Designing a nanobody against an archaeal glycine cleavage H protein

A site that combines a nonpolar patch with an exposed strand edge poses a double problem: a binder must cover the greasy side chains while pairing with polar backbone groups and accommodating the charges nearby. The site considered here lay on the probable glycine cleavage system H protein from unclassified Theionarchaea, and the binder was a nanobody (VHH). All structures were predicted, and each effect came from comparing the modelled interfaces, with nothing measured.

Target sequence: MKISDFEMPEGLYYSESYAWVKREGDLVRIGVIDFAVKLAGKIEYVDLPLYGEHFEKDEIFGTVESGKWVGEMIMPVSGEIADTNTPLLKNPSLVYDDPYGEGWLIVVNPDNMDDVSLLMSNPEEIKAWLKKEIKAAEKVKK

Starting nanobody: QVQLVESGGGLVQAGGSLRLSCAASGSTLSSKNLGWYRQAPGKQRELVAAIILRVFTSYADSVKGRFTLSRDNAKNTVYLQMNSLKPEDTAVYYCNVFDTGDYWGQGTQVTVSS

The predicted pose of the binder on its target:
């Protein structure tokens, strides 16, 4: 689906910290949503965790850098890193150019897969949430 | 509606530290966009540090590595930790919240002596 000019694919879960989460068997794939990366601009650098590291929900697992902004990537569910998108270290612009495809960040083995169901998945809830976030972004001035 | 009160300014020697506080009143500080600005005599107000949409942080180049912006939601307060202060940091420092409205505090003076 599209909200204003921002893509929000169906069949994903979304966190309030601008992560998308896709279930892939017993694992989840995680990236940053279109709205957040477009606000940040072209991504120049990413800092991603190592295979085997464990993070609690709401911990910072990495960063993306764009111009003078540093974006903190917030863990949407507790789990262990099962894979990291290492091509981003040489080509970080993929985060901006293809956020739901080649721009994925990490694959996680969740401590409890039921935690994913607590994320936003209802289309009407997602639309209402993103409209509020877009309004807040419109107040950002320079 | 929202009232912002800065505190923690003062006179400090170069190389010293100060922690500025910005306390909000009138409503819960739930803003996604907040920052610190400063204005030295005869100069334009400039951005020092900001958090945007809760997750994006920016610092002015002149303060990177020395200043840290943080928030304590339980105390409804935003902080600016200023380390390794220089005479060039002398200014009035303002807290700003800019989600639904554009709110400014009265400012707090920071003076760094050489």

Residues are numbered sequentially along each chain, without an antibody numbering scheme. At the start, the nanobody's second binding loop, CDR2, supplied most of the interface. Its Val55 and Thr57 formed backbone hydrogen bonds with target strand residues Glu72 and Val70, respectively. Its Leu53 and Phe56 reached toward the target helices, while its Ile52 lay against target Trp69 and Val140. From CDR1, Lys32 formed a salt bridge with target Glu133, and Asn33 hydrogen-bonded to the backbone of target Ala136. This design was the initial template, meaning the best design so far, from which each variant was made and against which it was judged.

Asn33Tyr + Val55His was predicted to impair binding. In the template, Asn33 had bonded to the target backbone and Val55 had rested on target Tyr18. The variant could not be placed reliably on the target, so its contacts were unknown. Both replacements put rings where smaller side chains had been, and either might have crowded the interface.

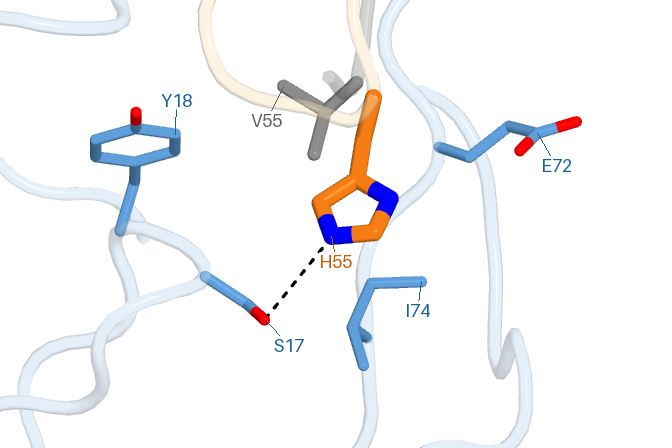
Binder Val55His near target Tyr18, Glu72 and Ile74, with the old side chain gray, the new one orange and target residues blue. These views use one predicted model apiece and draw its polar contacts as dashes; the description keeps to bonds found in a majority of the models.

Leu53Val + Thr57Phe was expected to reduce affinity sharply. Binder Leu53 had filled a pocket lined by target Tyr18, Phe35, Leu39, Ala136 and Ala137, while binder Thr57 had paired with the strand. Valine, being shorter, may have left that pocket underfilled, but no dependable complex emerged, and the two replacements could not be judged separately.

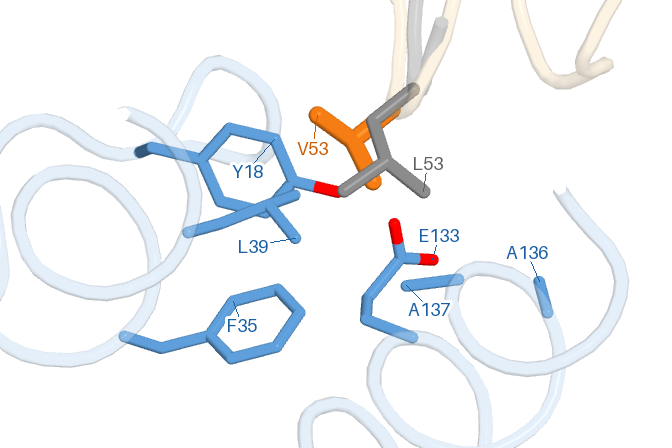
Binder Leu53Val among target Tyr18, Phe35, Leu39, Ala136 and Ala137.

For Phe56Tyr + Phe98Ile, the prediction was severely impaired binding. Binder Phe56 had nestled against target Ala36, Ala40, Trp69 and Gly71, and Phe98 in CDR3 had touched target Val140. The variant's position on the target was uncertain. Burying a tyrosine hydroxyl in nonpolar surroundings could have been costly, although losing the ring at 98 might also have mattered.

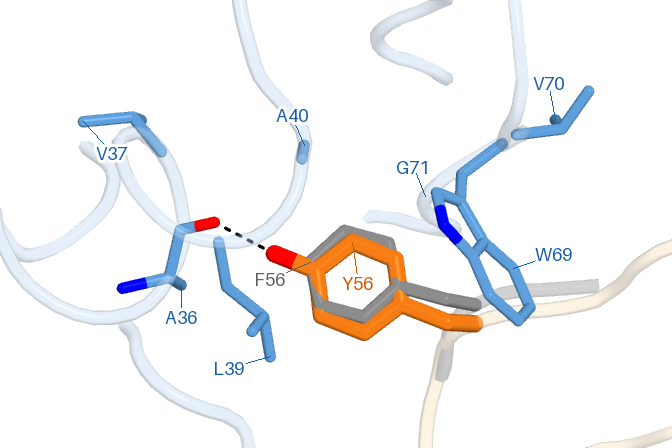
Binder Phe56Tyr beside target Ala36, Leu39, Ala40 and Trp69.

Ala50Gln + Leu53Met was predicted to improve binding and became the template. Binder Ala50 had only grazed target Trp69, whereas the longer glutamine lay against it. Met53 kept the leucine's pocket contacts and added target Glu133, perhaps because an unbranched, flexible chain adapted better to the space. Elsewhere, binder Arg54 gained a hydrogen bond to target Tyr18, while the CDR1 contacts through Lys32 and Asn33 disappeared. Either replacement, or both, could have produced the gain.

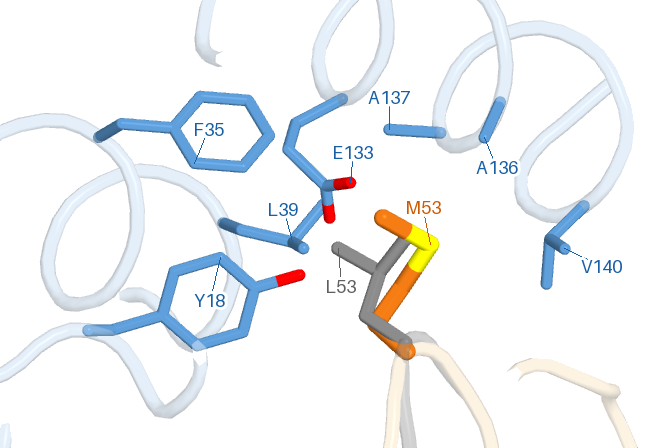
Binder Leu53Met among target Tyr18, Phe35, Leu39, Glu133 and Ala137.

Ser58Pro was expected to reduce affinity greatly. The serine had sat against target Lys68 and Trp69, and with proline there was no trustworthy bound arrangement. Proline restricts the backbone and lacks an amide hydrogen, so it plausibly distorted the segment that paired with the target strand.

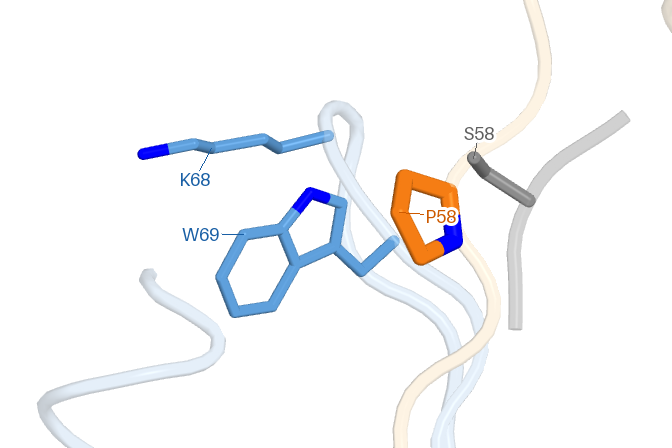
Binder Ser58Pro next to target Lys68 and Trp69.

Phe98Gln left predicted affinity about the same and was not kept. In this template the binder's phenylalanine leaned on target Lys139, and glutamine instead hydrogen-bonded to that residue's backbone. Trading a packing contact for a polar one appeared to be an even exchange here.

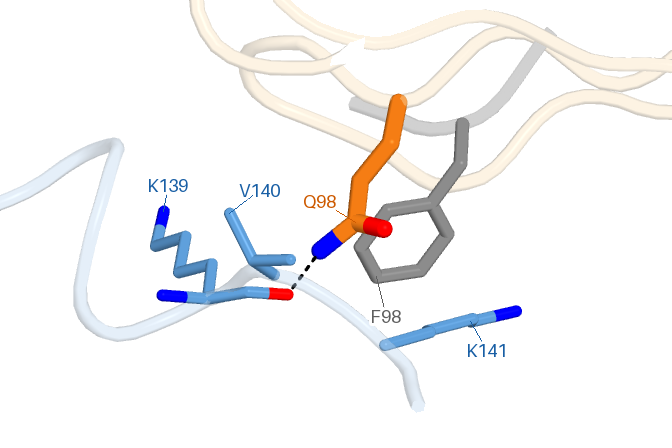
Binder Phe98Gln near target Lys139, Val140 and Lys141.

With Ile51Phe, binding was predicted to be essentially unchanged, and the template stood. Binder Ile51 had made no persistent contact, and the ring merely brushed target Glu72. Binder Val55 also came to rest against that glutamate, without evident benefit.

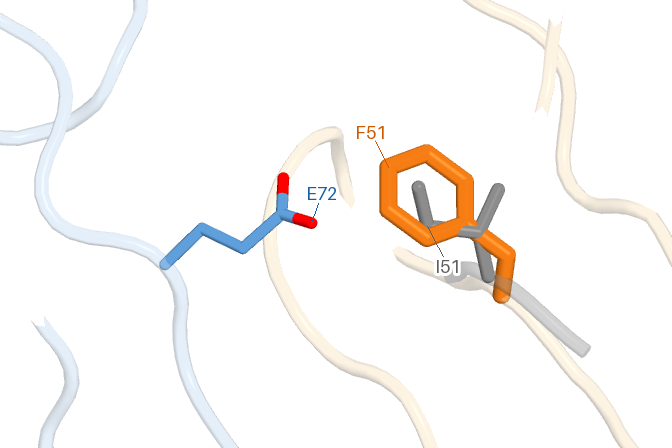
Binder Ile51Phe near target Glu72.

Val55Thr + Ser58Asp was predicted to impair binding severely. Binder Thr55 retained the backbone bond to target Glu72 and the contact with Tyr18, adding target Gly71. Binder Asp58 stayed on target Trp69 but lost target Lys68, despite their opposite charges. The CDR1 contacts returned, while binder Gln50 and Arg54 parted from target Trp69 and Tyr18, respectively. The cost may have come from stripping water off a new hydroxyl or carboxylate without supplying a partner.

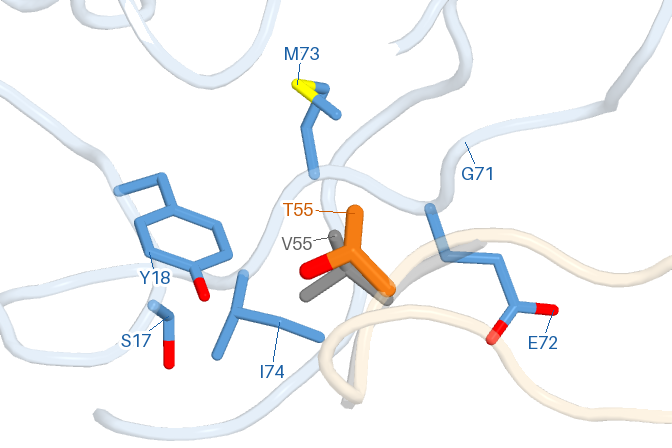
Binder Val55Thr beside target Tyr18, Gly71 and Glu72.

Reduced affinity was expected for Phe56Ile. The template's ring had spanned target Ala36, Leu39, Ala40, Trp69 and Gly71, of which isoleucine reached only Leu39 and Trp69. Binder Gln50 also lost its hold on target Trp69, and the CDR1 contacts reappeared. Because this replacement was made alone, it gave direct reason to think that the hollow suited a broad, flat ring better than a smaller branched chain.

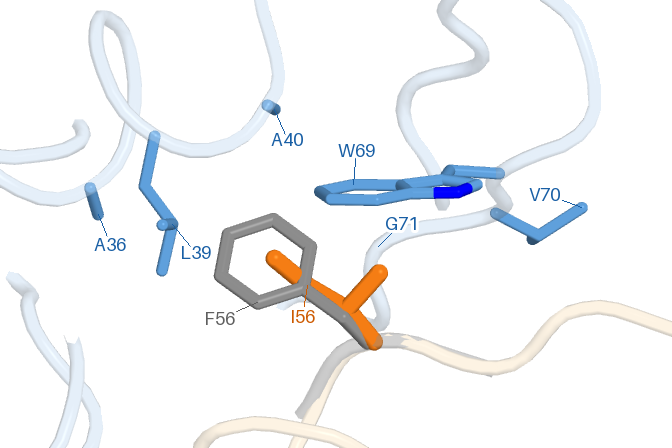
Binder Phe56Ile among target Ala36, Leu39, Ala40, Trp69 and Gly71.

Thr57Phe + Ser58Gly was expected to enhance affinity, and both replacements were carried forward. Binder Phe57 preserved the backbone bond to target Val70 and laid its ring against target Glu72. Gly58 barely reached target Lys68 and Trp69, and binder Phe56 lost target Gly71. The ring's added surface or glycine's backbone freedom might have outweighed those losses. Since Phe57 was accommodated here, suspicion for the earlier Leu53Val + Thr57Phe result shifted toward the valine, although the templates differed.

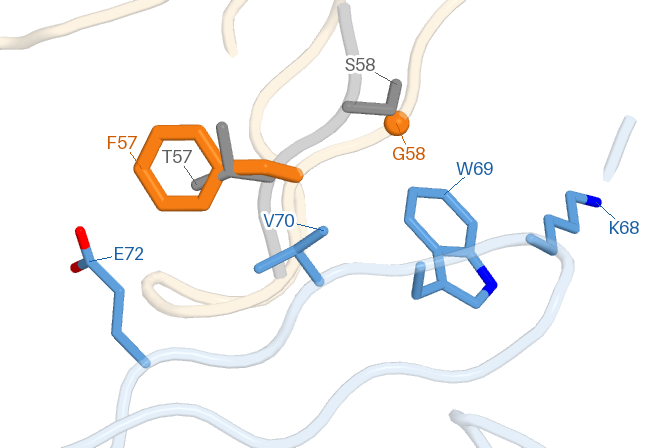
Binder Thr57Phe + Ser58Gly along target Lys68, Trp69, Val70 and Glu72.

The variant Ile52Tyr + Arg54Asn was predicted to impair binding. Binder Tyr52 kept target Trp69 and Val140 and added Leu39. Binder Arg54, however, had by now been hydrogen-bonding to target Tyr18 and the Glu16 backbone and forming a salt bridge with target Glu133, and the short, neutral asparagine maintained none of this. Binder Met53 also lost target Val140, while binder Lys32 and Phe56 regained target Glu133 and Gly71. Losing the arginine's network seemed the likelier cause, but the tyrosine's bulk could not be excluded.

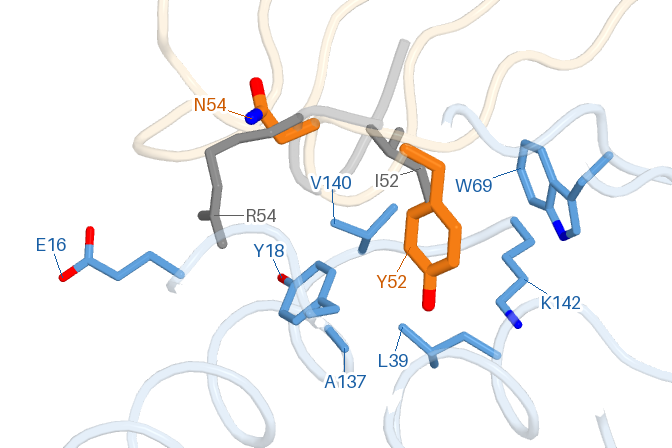
Binder Ile52Tyr + Arg54Asn with target Glu16, Tyr18, Leu39, Trp69 and Val140.

Improved binding was predicted for Tyr59Val, which became the template. Neither side chain at this CDR2 position touched the target consistently, but the binder's framework residue Arg71 gained a salt bridge with target Glu72. Removing the large ring may have let the nanobody settle differently, which would make the effect indirect.

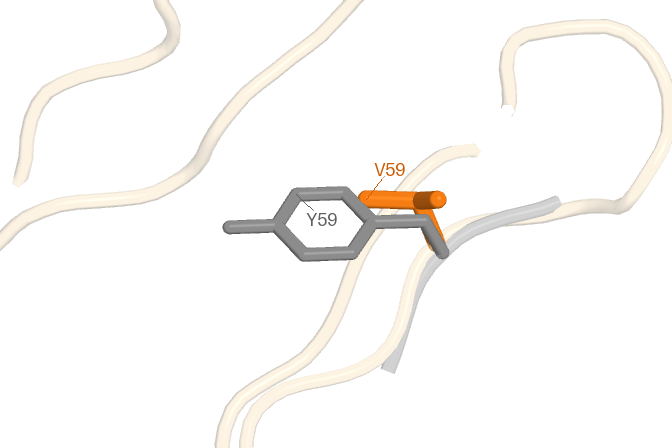
Binder Tyr59Val, with no target residue close enough to be drawn.

Thr28Ile, in CDR1, was expected to reduce affinity. Neither threonine nor isoleucine made lasting contact with the target, and the only difference was that binder Phe56 again touched target Gly71. The contacts did not explain this result.

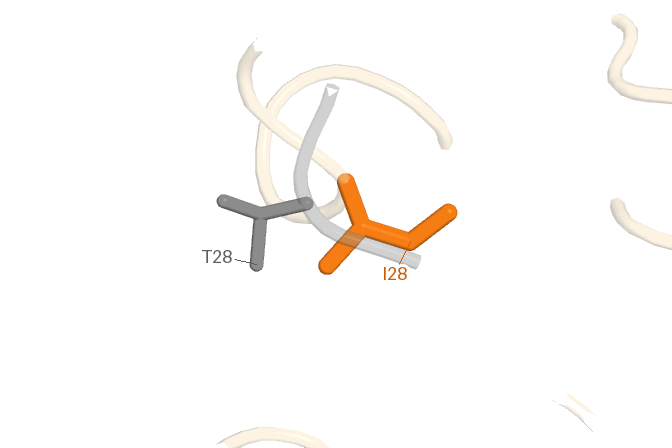
Binder Thr28Ile, with no target residue near enough to show.

Thr28Ile + Val55Ile was predicted to impair binding. Binder residue 28 remained out of contact, and Ile55 kept target Tyr18 and the backbone bond to Glu72 but no longer packed against that glutamate. Binder Met53 lost target Val140, while the binder's Lys32 salt bridge and the Phe56 contact with target Gly71 returned. Given its effect alone, Thr28Ile could have accounted for the decline.

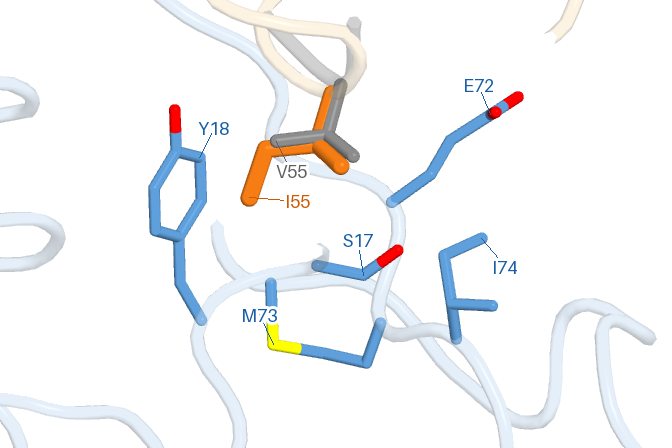
Binder Val55Ile beside target Tyr18, Glu72 and Ile74.

For Val55Lys, a large reduction in affinity was expected. The valine had fitted against target Tyr18 and Glu72 while its backbone paired with the strand. A lysine might seem a natural partner for that glutamate, yet no reliable complex was obtained. A long, charged chain probably suited this spot poorly compared with a compact, nonpolar one that favors strand geometry.

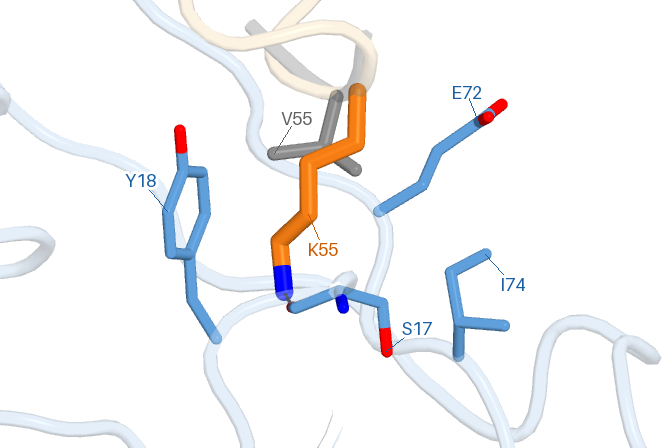
Binder Val55Lys near target Ser17, Tyr18, Glu72 and Ile74.

Val55Ile alone was predicted to make no appreciable difference to binding and was not adopted. Isoleucine retained the contact with target Tyr18 and the backbone bond to Glu72, giving up the packing on that glutamate, while binder Phe56 regained target Gly71. The position apparently tolerated a slightly larger branched hydrocarbon, which pointed to Thr28Ile as the liability in the earlier pair.

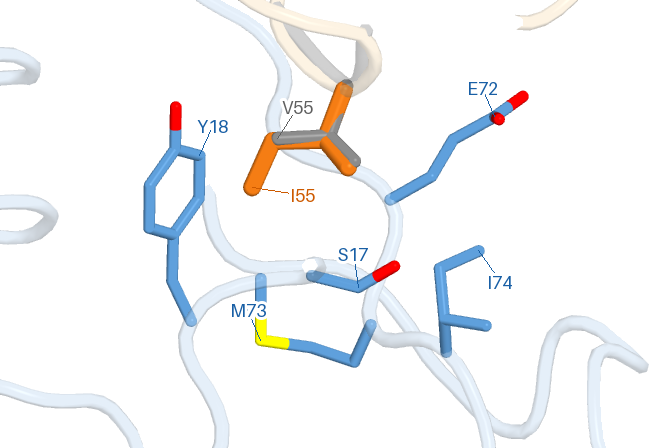
Binder Val55Ile with target Ser17, Tyr18, Glu72, Met73 and Ile74.

The best design overall carried Ala50Gln + Leu53Met + Thr57Phe + Ser58Gly + Tyr59Val. It was predicted to bind far better than the starting nanobody, and its interface was modelled with confidence.

Final nanobody: QVQLVESGGGLVQAGGSLRLSCAASGSTLSSKNLGWYRQAPGKQRELVAQIIMRVFFGVADSVKGRFTLSRDNAKNTVYLQMNSLKPEDTAVYYCNVFDTGDYWGQGTQVTVSS

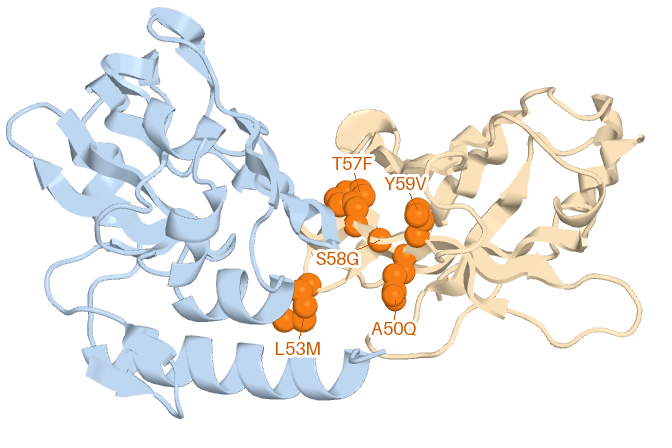
The whole final complex, with the target pale blue, the binder pale orange and side chains that differ from the start as orange spheres.

Taken together, the predictions favored a binder whose CDR2 paired its backbone at positions 55 and 57 with target Glu72 and Val70 while covering the adjacent nonpolar surface. The clearest side-chain preferences were valine or isoleucine at 55, against target Tyr18, and phenylalanine at 56, between the target's Ala36 helix and Trp69. Evidence from paired replacements also supported methionine at binder position 53 for the helical pocket, glutamine at 50 and isoleucine at 52 on target Trp69, arginine at 54 toward target Glu16, Tyr18 and Glu133, and phenylalanine at 57 followed by glycine. Valine was preferred to tyrosine at 59, and the binder's framework added polar links from Arg71 to target Glu72 and from Lys64 to the backbone of target Gly67.

The predictions disfavored lysine at binder position 55, isoleucine at 56 or 28, and proline at 58. With less certainty, since they came in pairs, they also argued against histidine or threonine at 55, valine at 53, asparagine at 54, tyrosine at 56 and aspartate at 58. The binder's Lys32 salt bridge appeared dispensable, so the predictions gave little reason to preserve it at the expense of a well-fitted CDR2.